# Nanobody variants against a bacterial Gaf sensor protein

A phenylalanine on a helix, with acidic side chains on either side, marked the site on this bacterial Gaf sensor protein. A largely nonpolar strand and a proline-containing loop supplied most of the remaining surface.

Target sequence: MTTTESISLEEMVLPLVENVLSKEISLDEKLFSICELLQDNVEHFDWVGFYKADPDVEDQLKLGPFVGEPTDHTTIPYGKGICGQVAVSHQTFVSQDVSEEENYISCSNHVQSEIVVPIMKDDRFVAQIDIDSNTKNSISKEKKELLEKICTLLSNEF

Starting nanobody: EVQLVESGGGLVQPGGSLTLSCAASGFIFEFYYMAWYRQAPGKKRELVAGIAPFNDTDYMDSVKGRFTISRDNAKNSVYLQMNSLRAEDTAVYYCARMVGRSLRVSEVEHWGQGTLVTVSS

Here is the predicted structure of the unmutated complex.
């Protein structure tokens, strides 16, 4: 066993994600399990959820599996809020302080920072992961890189 | 608007059985942890059983083996099958939608109206 004095976040979490993806279960159960393991294993991931491109309505996100406080944002038009912005830009967006965002849709009074990472299949936007934190400045580069790798793996499931 | 509507309560003899139902509306039911709680006269409301979106379950010790929680996502419903009922099971039973994965009573976001179960000879 090659030893280091610490294990990176990726080394801890990515094998857990790969294990979930290997199971013979539905896409929604896989997404839900990933929400659980991220909330359990990554500090300050207080709300973890997925939004999918709505199969029935063009240019609209539809809420998928999540863990955390309930939300009334069951649909989000493209361009609206951070999630809607990412659905258009196809680029990861990080806010270390959501109070500074012009295009922010408040999910709860406790949310302080947010990251949204798109899931792309064959250059087509299919979904995104949305992570809310109750702690400002909690979205490290390591967390962003982990989520981008997870979303690359998830593209194969769509 | 979130609604949880319980039914199936009633009077039953010790050793008998009842099935409680909770019809849910106003939210995406399949993504939520759901639970049954109960409150006997003069007692605090307590967890009876909880069920995860993909059917993992948890039970209070005194009902294990006698009660079964289940859900039907197609009907937006959660059920509590109660067998081998005892006088101590007499209570108002409440359907609950949980905030997250915790089954503590402080983590209930929405309560149903309750349905009374009376176990008496």
């Amino acid at each position: 066993m090659t030893t280091t004095e610490s294990i990176s976040l990726e080394e801890m979490v990515l094998p857990l994600v790969e294990n979930v993806l290997s199971k013979e279960i539905s896409l929604d159960e896989k997404l839900f399990s990933i929400c659980e393991l991220l909330q359990d294993n990554v500090e300050h991931f207080d709300w973890v959820g997925f939004y999918k491109a709505d199969p029935d309505v063009e240019d609209q996100l539809k809420l998928g599996p999540f863990v955390g406080e309930p939300t009334d944002h069951t649909t989000i038009p493209y361009g609206k809020g951070i999630c809607g912005q990412v659905a258009v830009s196809h680029q990861t967006f990080v806010s270390q302080d959501v109070s500074e965002e012009e295009n922010y849709i408040s999910c709860s009074n406790h949310v302080q920072s947010e990251i949204v990472v798109p899931i792309m299949k064959d250059d087509r936007f299919v979904a995104q992961i949305d992570i809310d934190s109750n702690t400002k400045n909690s979205i490290s580069k390591e967390k962003k890189e982990l989520l981008e790798k997870i979303c690359t793996l998830l593209s194969n499931e769509f | 608007e979130v609604q949880l509507v319980e039914s199936g309560g009633g009077l039953v003899q010790p050793g008998g059985s009842l099935t409680l139902s909770c019809a849910a509306s106003g939210f995406i039911f399949e993504f939520y942890y759901m639970a049954w709680y109960r409150q006997a006269p003069g007692k605090k409301r307590e967890l009876v059983a909880g069920i995860a979106p993909f059917n993992d379950t948890d039970y209070m010790d005194s009902v294990k083996g006698r009660f079964t929680i289940s859900r039907d996502n197609a009907k937006n419903s959660v059920y509590l099958q109660m067998n081998s009922l005892r006088a101590e099971d007499t209570a108002v039973y409440y359907c609950a939608r949980m905030v997250g994965r915790s089954l503590r009573v402080s983590e209930v976001e929405h309560w149903g109206q309750g349905t009374l179960v009376t176990v008496s000879s």

All structures and outcomes here were computed, and none was confirmed by experiment. Residues are numbered sequentially along each chain, without an antibody numbering scheme.

In the starting model, binder Tyr33, Pro53 and Phe54 gathered around that helical residue, target Phe32. Binder Ile28, Phe31 and Tyr32 in CDR1 lay along the strand and loop. From CDR3, Arg97, Val99 and Glu109 met target Pro70, while Arg101 reached target Asp40. This design served as the current lead until a variant outranked it, and every trial was built on the lead of the time.

## The acidic helix and the neighbouring strand

In trial 1, the Pro53Phe and Arg101Ser variant, predicted recognition of the target was poorer. Binder Pro53 had rested against target Phe32, and Arg101 had formed a salt bridge with target Asp40. The variant could not be placed reliably, so its contacts were unknown and neither mutation could be singled out. Both were dropped.

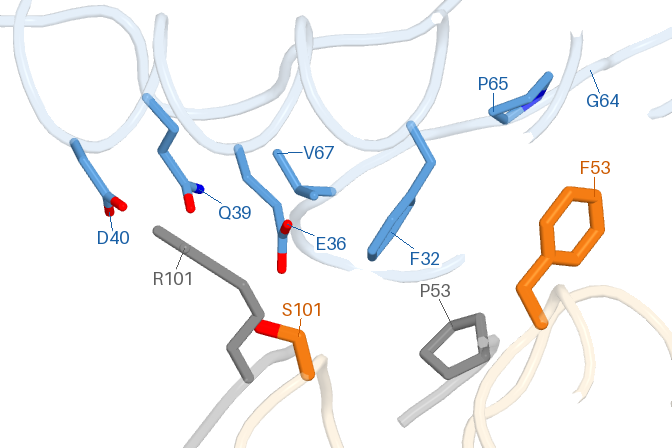
Pro53Phe and Arg101Ser near target Phe32, Glu36 and Asp40, with old side chains in gray, new ones in orange and target residues in blue. Only one of the repeated predictions is pictured each time, with dashes for its possible hydrogen bonds; the text goes by what most predictions agree on, which may be fewer bonds.

In trial 2, with Ile28Leu and Arg101Lys, the modelled interaction was strengthened. Leu28 touched target Leu63 and Thr74, as isoleucine had. Lys101 kept the salt bridge to target Asp40 but gave up arginine's hydrogen bond to Gln39 and its packing against Glu36 and Val67. The contacts did not explain the gain, and both mutations entered the current lead.

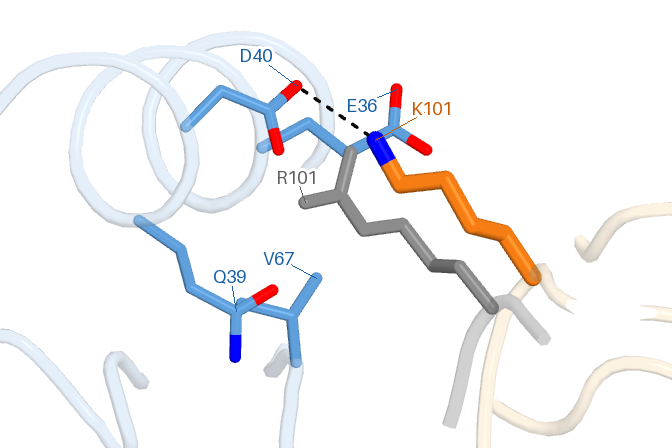
Arg101Lys beside target Glu36, Gln39, Asp40 and Val67.

When trial 3 put Leu28Tyr and Phe31Ser into the binder, predicted affinity fell sharply. Leu28 had met target Leu63 and Thr74, and Phe31 had covered target Gly64, Pro65 and Phe66. No dependable pose emerged. Crowding at position 28 or loss of the ring at 31 could have been responsible.

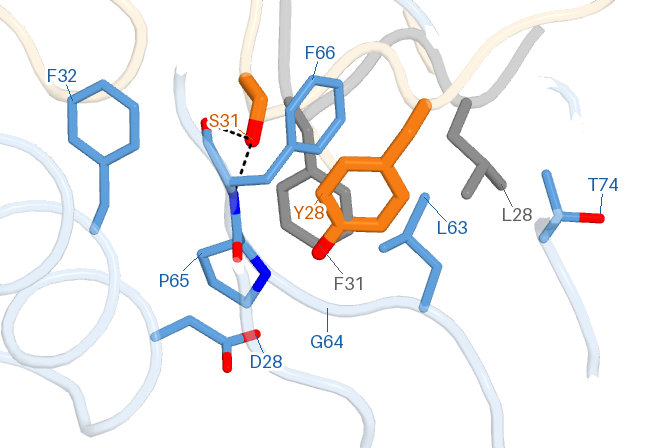
Leu28Tyr and Phe31Ser with target Leu63 to Phe66 and Thr74.

According to the prediction, the Lys101Asn variant of trial 4 bound far worse than the current lead. Lysine had paired with target Asp40, whereas the variant found no convincing position. Asparagine is shorter and neutral, which suggested that this CDR3 position needed reach, positive charge or both.

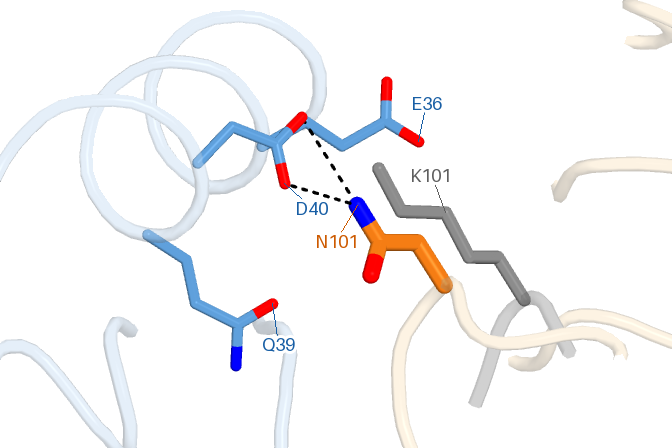
Lys101Asn near target Glu36, Gln39 and Asp40.

Asp56Arg, in trial 5, was predicted to make the nanobody a tighter binder. The CDR2 aspartate had made no lasting contact, but arginine formed a salt bridge with target Glu36. A long, positive side chain probably suited the acidic helix better than a short, negative one. Arg56 was carried forward.

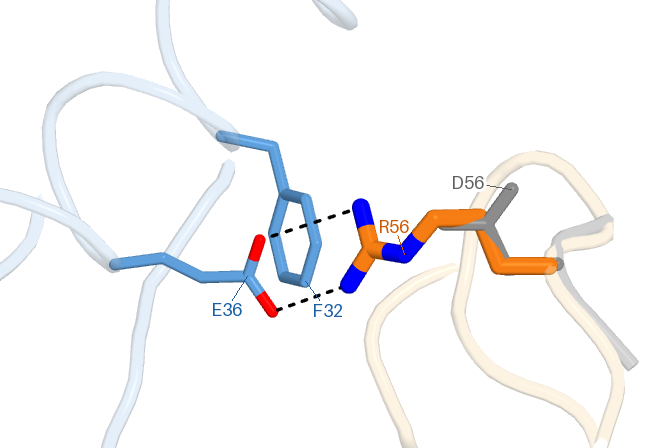
Asp56Arg beside target Phe32 and Glu36.

## The strand and the proline loop

In trial 6, the Phe31Asn variant, computed recognition was much poorer. The binder's ring had lain over target Gly64, Pro65 and Phe66, and without it the placement became uncertain. Glycine leaves the strand's backbone accessible to a broad, flat side chain, and a small polar amide probably could not cover that surface.

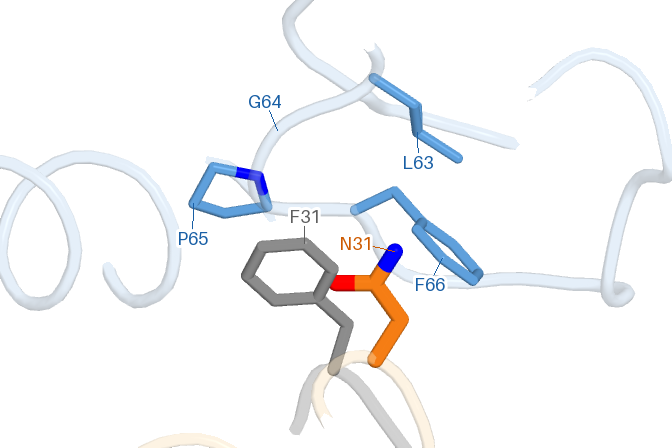
Phe31Asn at target Leu63, Gly64, Pro65 and Phe66.

With Tyr32Phe in trial 7, the modelled interaction was greatly weakened. The binder's new ring still contacted target Phe66 and Pro70, but binder Arg97 lost its contact with Pro70. Only a hydroxyl had been removed, so that group may have helped organise CDR1 and CDR3 around the target loop.

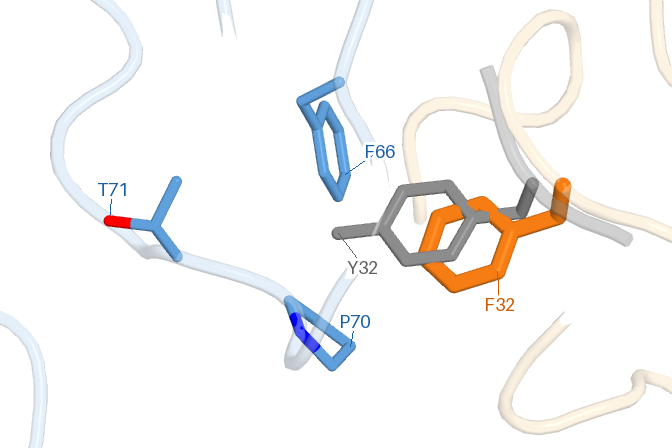
Binder Tyr32Phe near target Phe66, Pro70 and Thr71.

When Glu109Asp went into the binder in trial 8, predicted affinity rose. Glutamate had rested on target Pro70, while aspartate, with the same charge and one methylene fewer, only grazed it. The shorter CDR3 side chain may have fitted more easily beside the loop, though the contacts gave no clear reason. Asp109 joined the current lead.

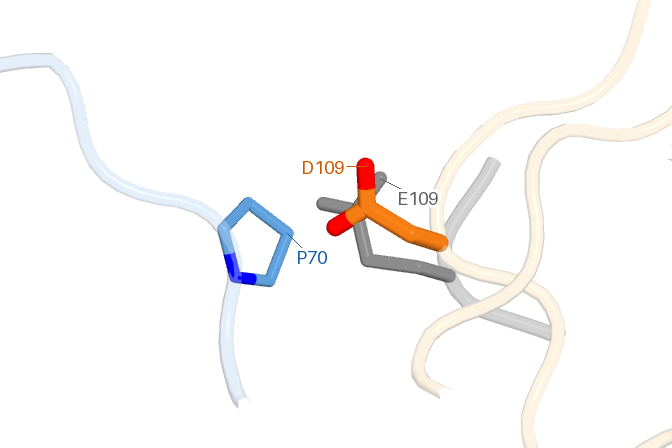
Glu109Asp beside target Pro70.

## The helix face around target Phe32

The Arg56Phe variant of trial 9 was predicted to bind far worse than the current lead. The salt bridge to target Glu36 disappeared, and the ring found no stable partner. Together with trial 5, this pointed to charge pairing, more than bulk, as the value of Arg56.

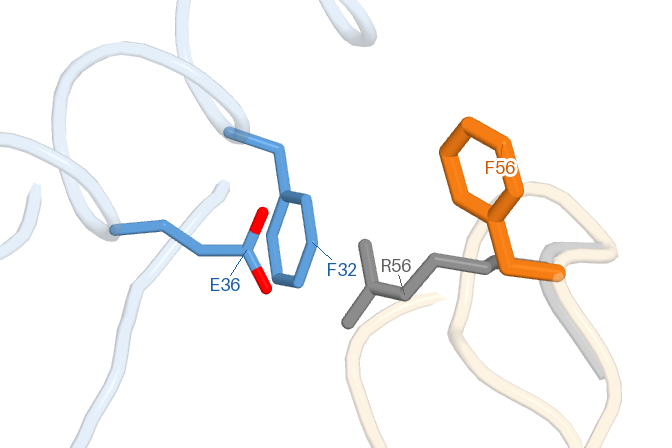
Arg56Phe near target Phe32 and Glu36.

Phe54Arg, in trial 10, made the nanobody a much looser binder in the model. Binder Phe54 had packed against target Asp28, Glu29 and Phe32, and the variant had no reliable pose. Although two of those partners were acidic, a positive charge apparently could not replace the ring's packing.

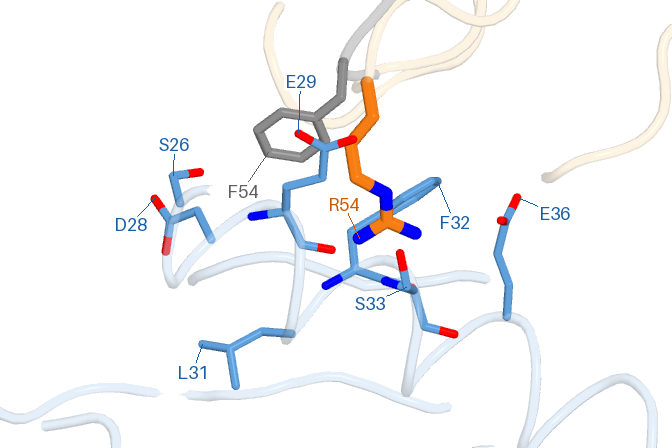
Phe54Arg laid onto the earlier design's pose, near target Asp28, Glu29 and Phe32.

In trial 11, the Tyr33Lys variant, predicted recognition was far poorer. Tyrosine had both leaned on target Phe32 and hydrogen-bonded to target Glu36. Lysine held neither contact despite its complementary charge, perhaps because a flexible chain could not reproduce a rigid ring with a polar tip.

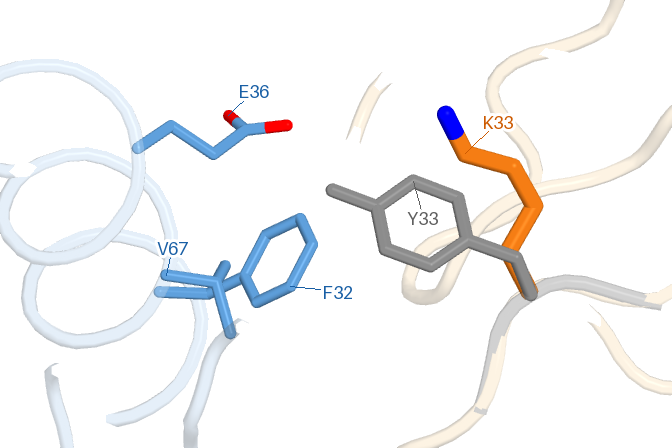
Tyr33Lys with target Phe32, Glu36 and Val67.

With Tyr33Leu in trial 12, the computed interaction was severely weakened. Leucine kept neither of tyrosine's contacts, and a new hydrogen bond from binder Lys101 to target Gln39 did not compensate. Nonpolar character alone thus seemed as inadequate here as charge alone, and Tyr33 stayed.

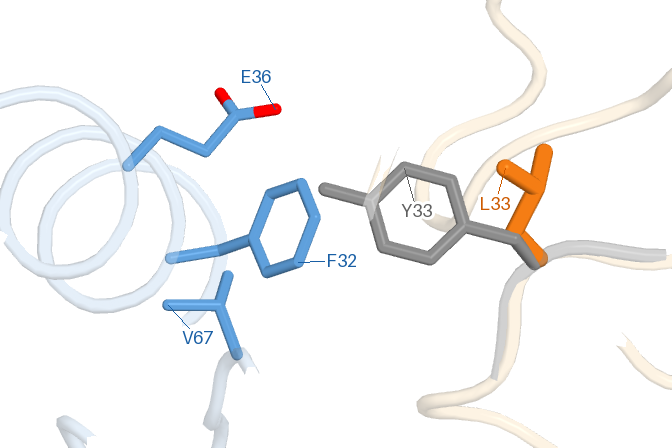
Tyr33Leu with target Phe32, Glu36 and Val67.

## The loop from target Glu69 to Thr74

When trial 13 introduced Leu28Arg and Tyr32Trp, predicted affinity fell steeply. Arg28 only brushed target Leu63 and Thr74, where leucine had packed, while Trp32 retained tyrosine's contacts with target Phe66 and Pro70. Binder Arg97 came off Pro70, and binder Glu30 no longer sat near the like charge of target Asp28. Poorer packing may have outweighed any relief from repulsion, but the two mutations could not be separated.

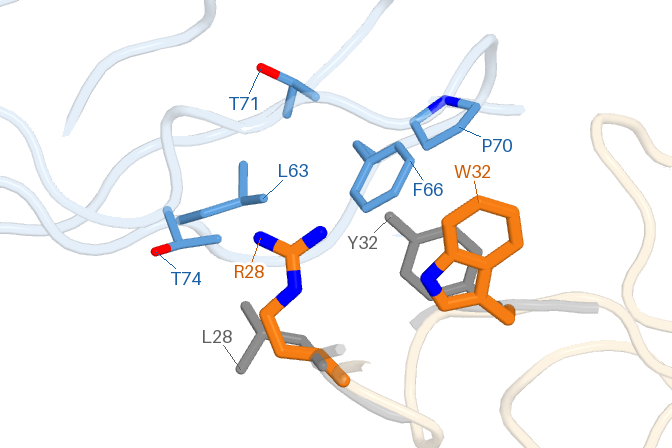
Leu28Arg and Tyr32Trp near target Leu63, Phe66, Pro70 and Thr74.

According to the prediction, the Tyr32Asp variant of trial 14 bound much worse than the current lead. Tyrosine had spanned target Phe66 and Pro70, but aspartate scarcely reached Phe66. Binder Leu28 also lost target Thr74, and binder Val99 lost target Glu69. As in trial 7, tyrosine appeared to support contacts beyond its own.

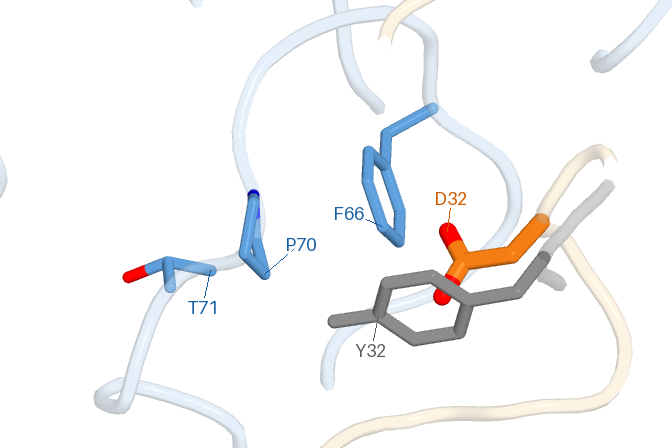
Tyr32Asp beside target Phe66, Pro70 and Thr71.

Pro53Val with Asp109Trp, in trial 15, was predicted to give a far looser binder. Pro53 had contacted target Phe32 and Asp109 had skimmed target Pro70, but the variant's placement was too uncertain to assign contacts. A changed CDR2 backbone or excess bulk by the loop were both plausible causes.

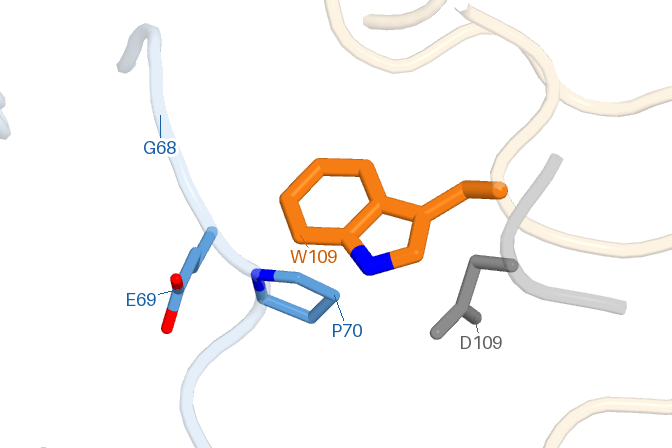
Asp109Trp near target Gly68, Glu69 and Pro70.

## Across the strand and helix

In trial 16, the Phe31Met and Phe54Tyr variant, modelled recognition was much poorer. Met31 kept target Gly64 and Phe66 but lost Pro65. Tyr54 retained target Asp28, Glu29 and Phe32, and binder Glu30 was no longer close to Asp28. Thinner coverage of the strand would fit trial 6, although a cost from the added hydroxyl could not be excluded.

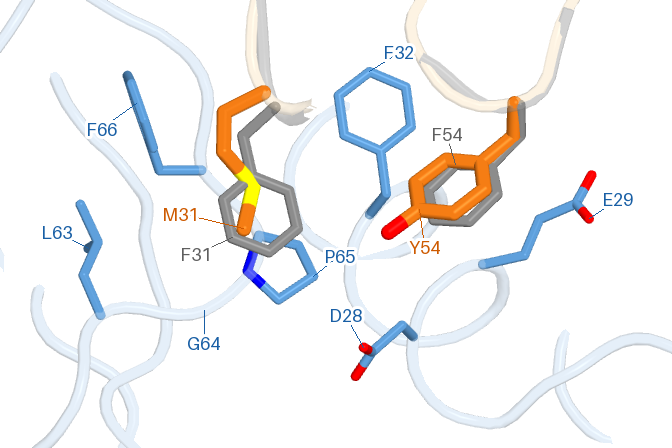
Phe31Met and Phe54Tyr with target Asp28, Glu29, Phe32 and Gly64 to Phe66.

With Lys101Arg in trial 17, the predicted interaction was weakened. Arginine kept the salt bridge to target Asp40 and added another to Glu36, a hydrogen bond to Gln39, and packing against Glu36 and Val67. The richer contacts did not explain the result, though sharing target Glu36 with binder Arg56 may have carried a cost. This single reversal favored lysine in the current lead.

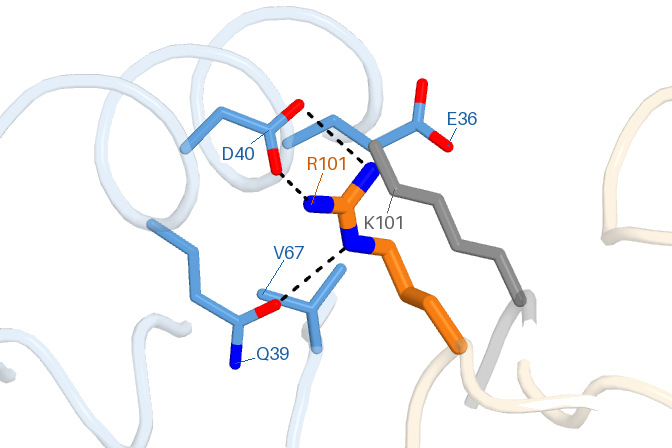
Lys101Arg beside target Glu36, Gln39, Asp40 and Val67.

When trial 18 put Phe31Asn and Phe54Lys into the binder, computed affinity dropped heavily. The rings that had covered the target's strand and its Phe32 patch were both gone, and no trustworthy pose remained. Phe31Asn had been very costly alone, so the share due to Phe54Lys was unknown.

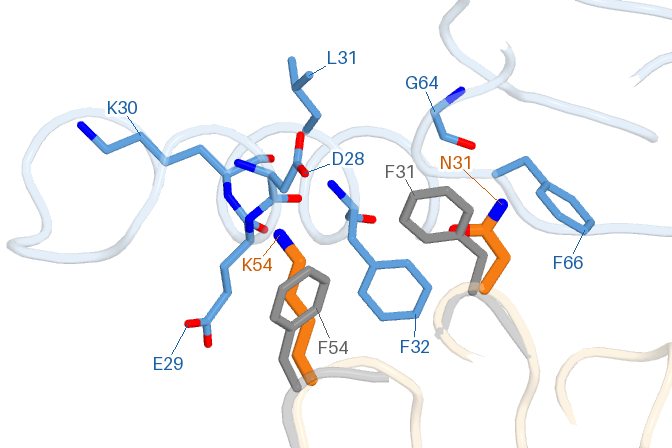
Phe31Asn and Phe54Lys laid onto the earlier design's pose, near target Asp28, Glu29, Phe32, Gly64 and Phe66.

## The whole interface

The highest-ranked design was that of trial 8, carrying Ile28Leu, Asp56Arg, Arg101Lys and Glu109Asp. It was predicted to bind far better than the start, with moderate confidence in the modelled interface.

Final nanobody: EVQLVESGGGLVQPGGSLTLSCAASGFLFEFYYMAWYRQAPGKKRELVAGIAPFNRTDYMDSVKGRFTISRDNAKNSVYLQMNSLRAEDTAVYYCARMVGKSLRVSEVDHWGQGTLVTVSS

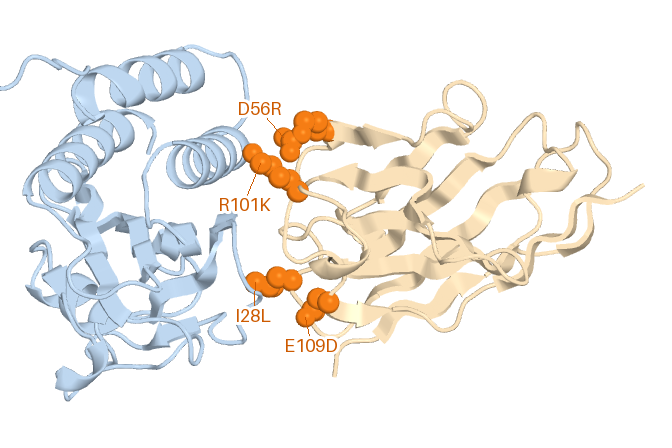
The final complex, with the target in pale blue, the binder in pale orange and side chains that differ from the start as orange spheres.

The predictions favored four aromatic binder residues at the centre of the interface: Phe31 over the target strand, Tyr32 against target Phe66 and Pro70, and Tyr33 and Phe54 around target Phe32. They also favored positive side chains facing the helix, with Arg56 paired to target Glu36 and Lys101 to target Asp40, and the shorter acid, Asp109, near the loop. Leu28 and Pro53 supplied nonpolar packing, but were varied only alongside other mutations, so their requirements remained less certain.

The predictions argued against trading those rings for charged or aliphatic side chains, even next to target acids, and against removing the Tyr32 hydroxyl or either positive charge. Added charge ranked well where it engaged the acidic helix from a previously idle position and left the aromatic packing intact.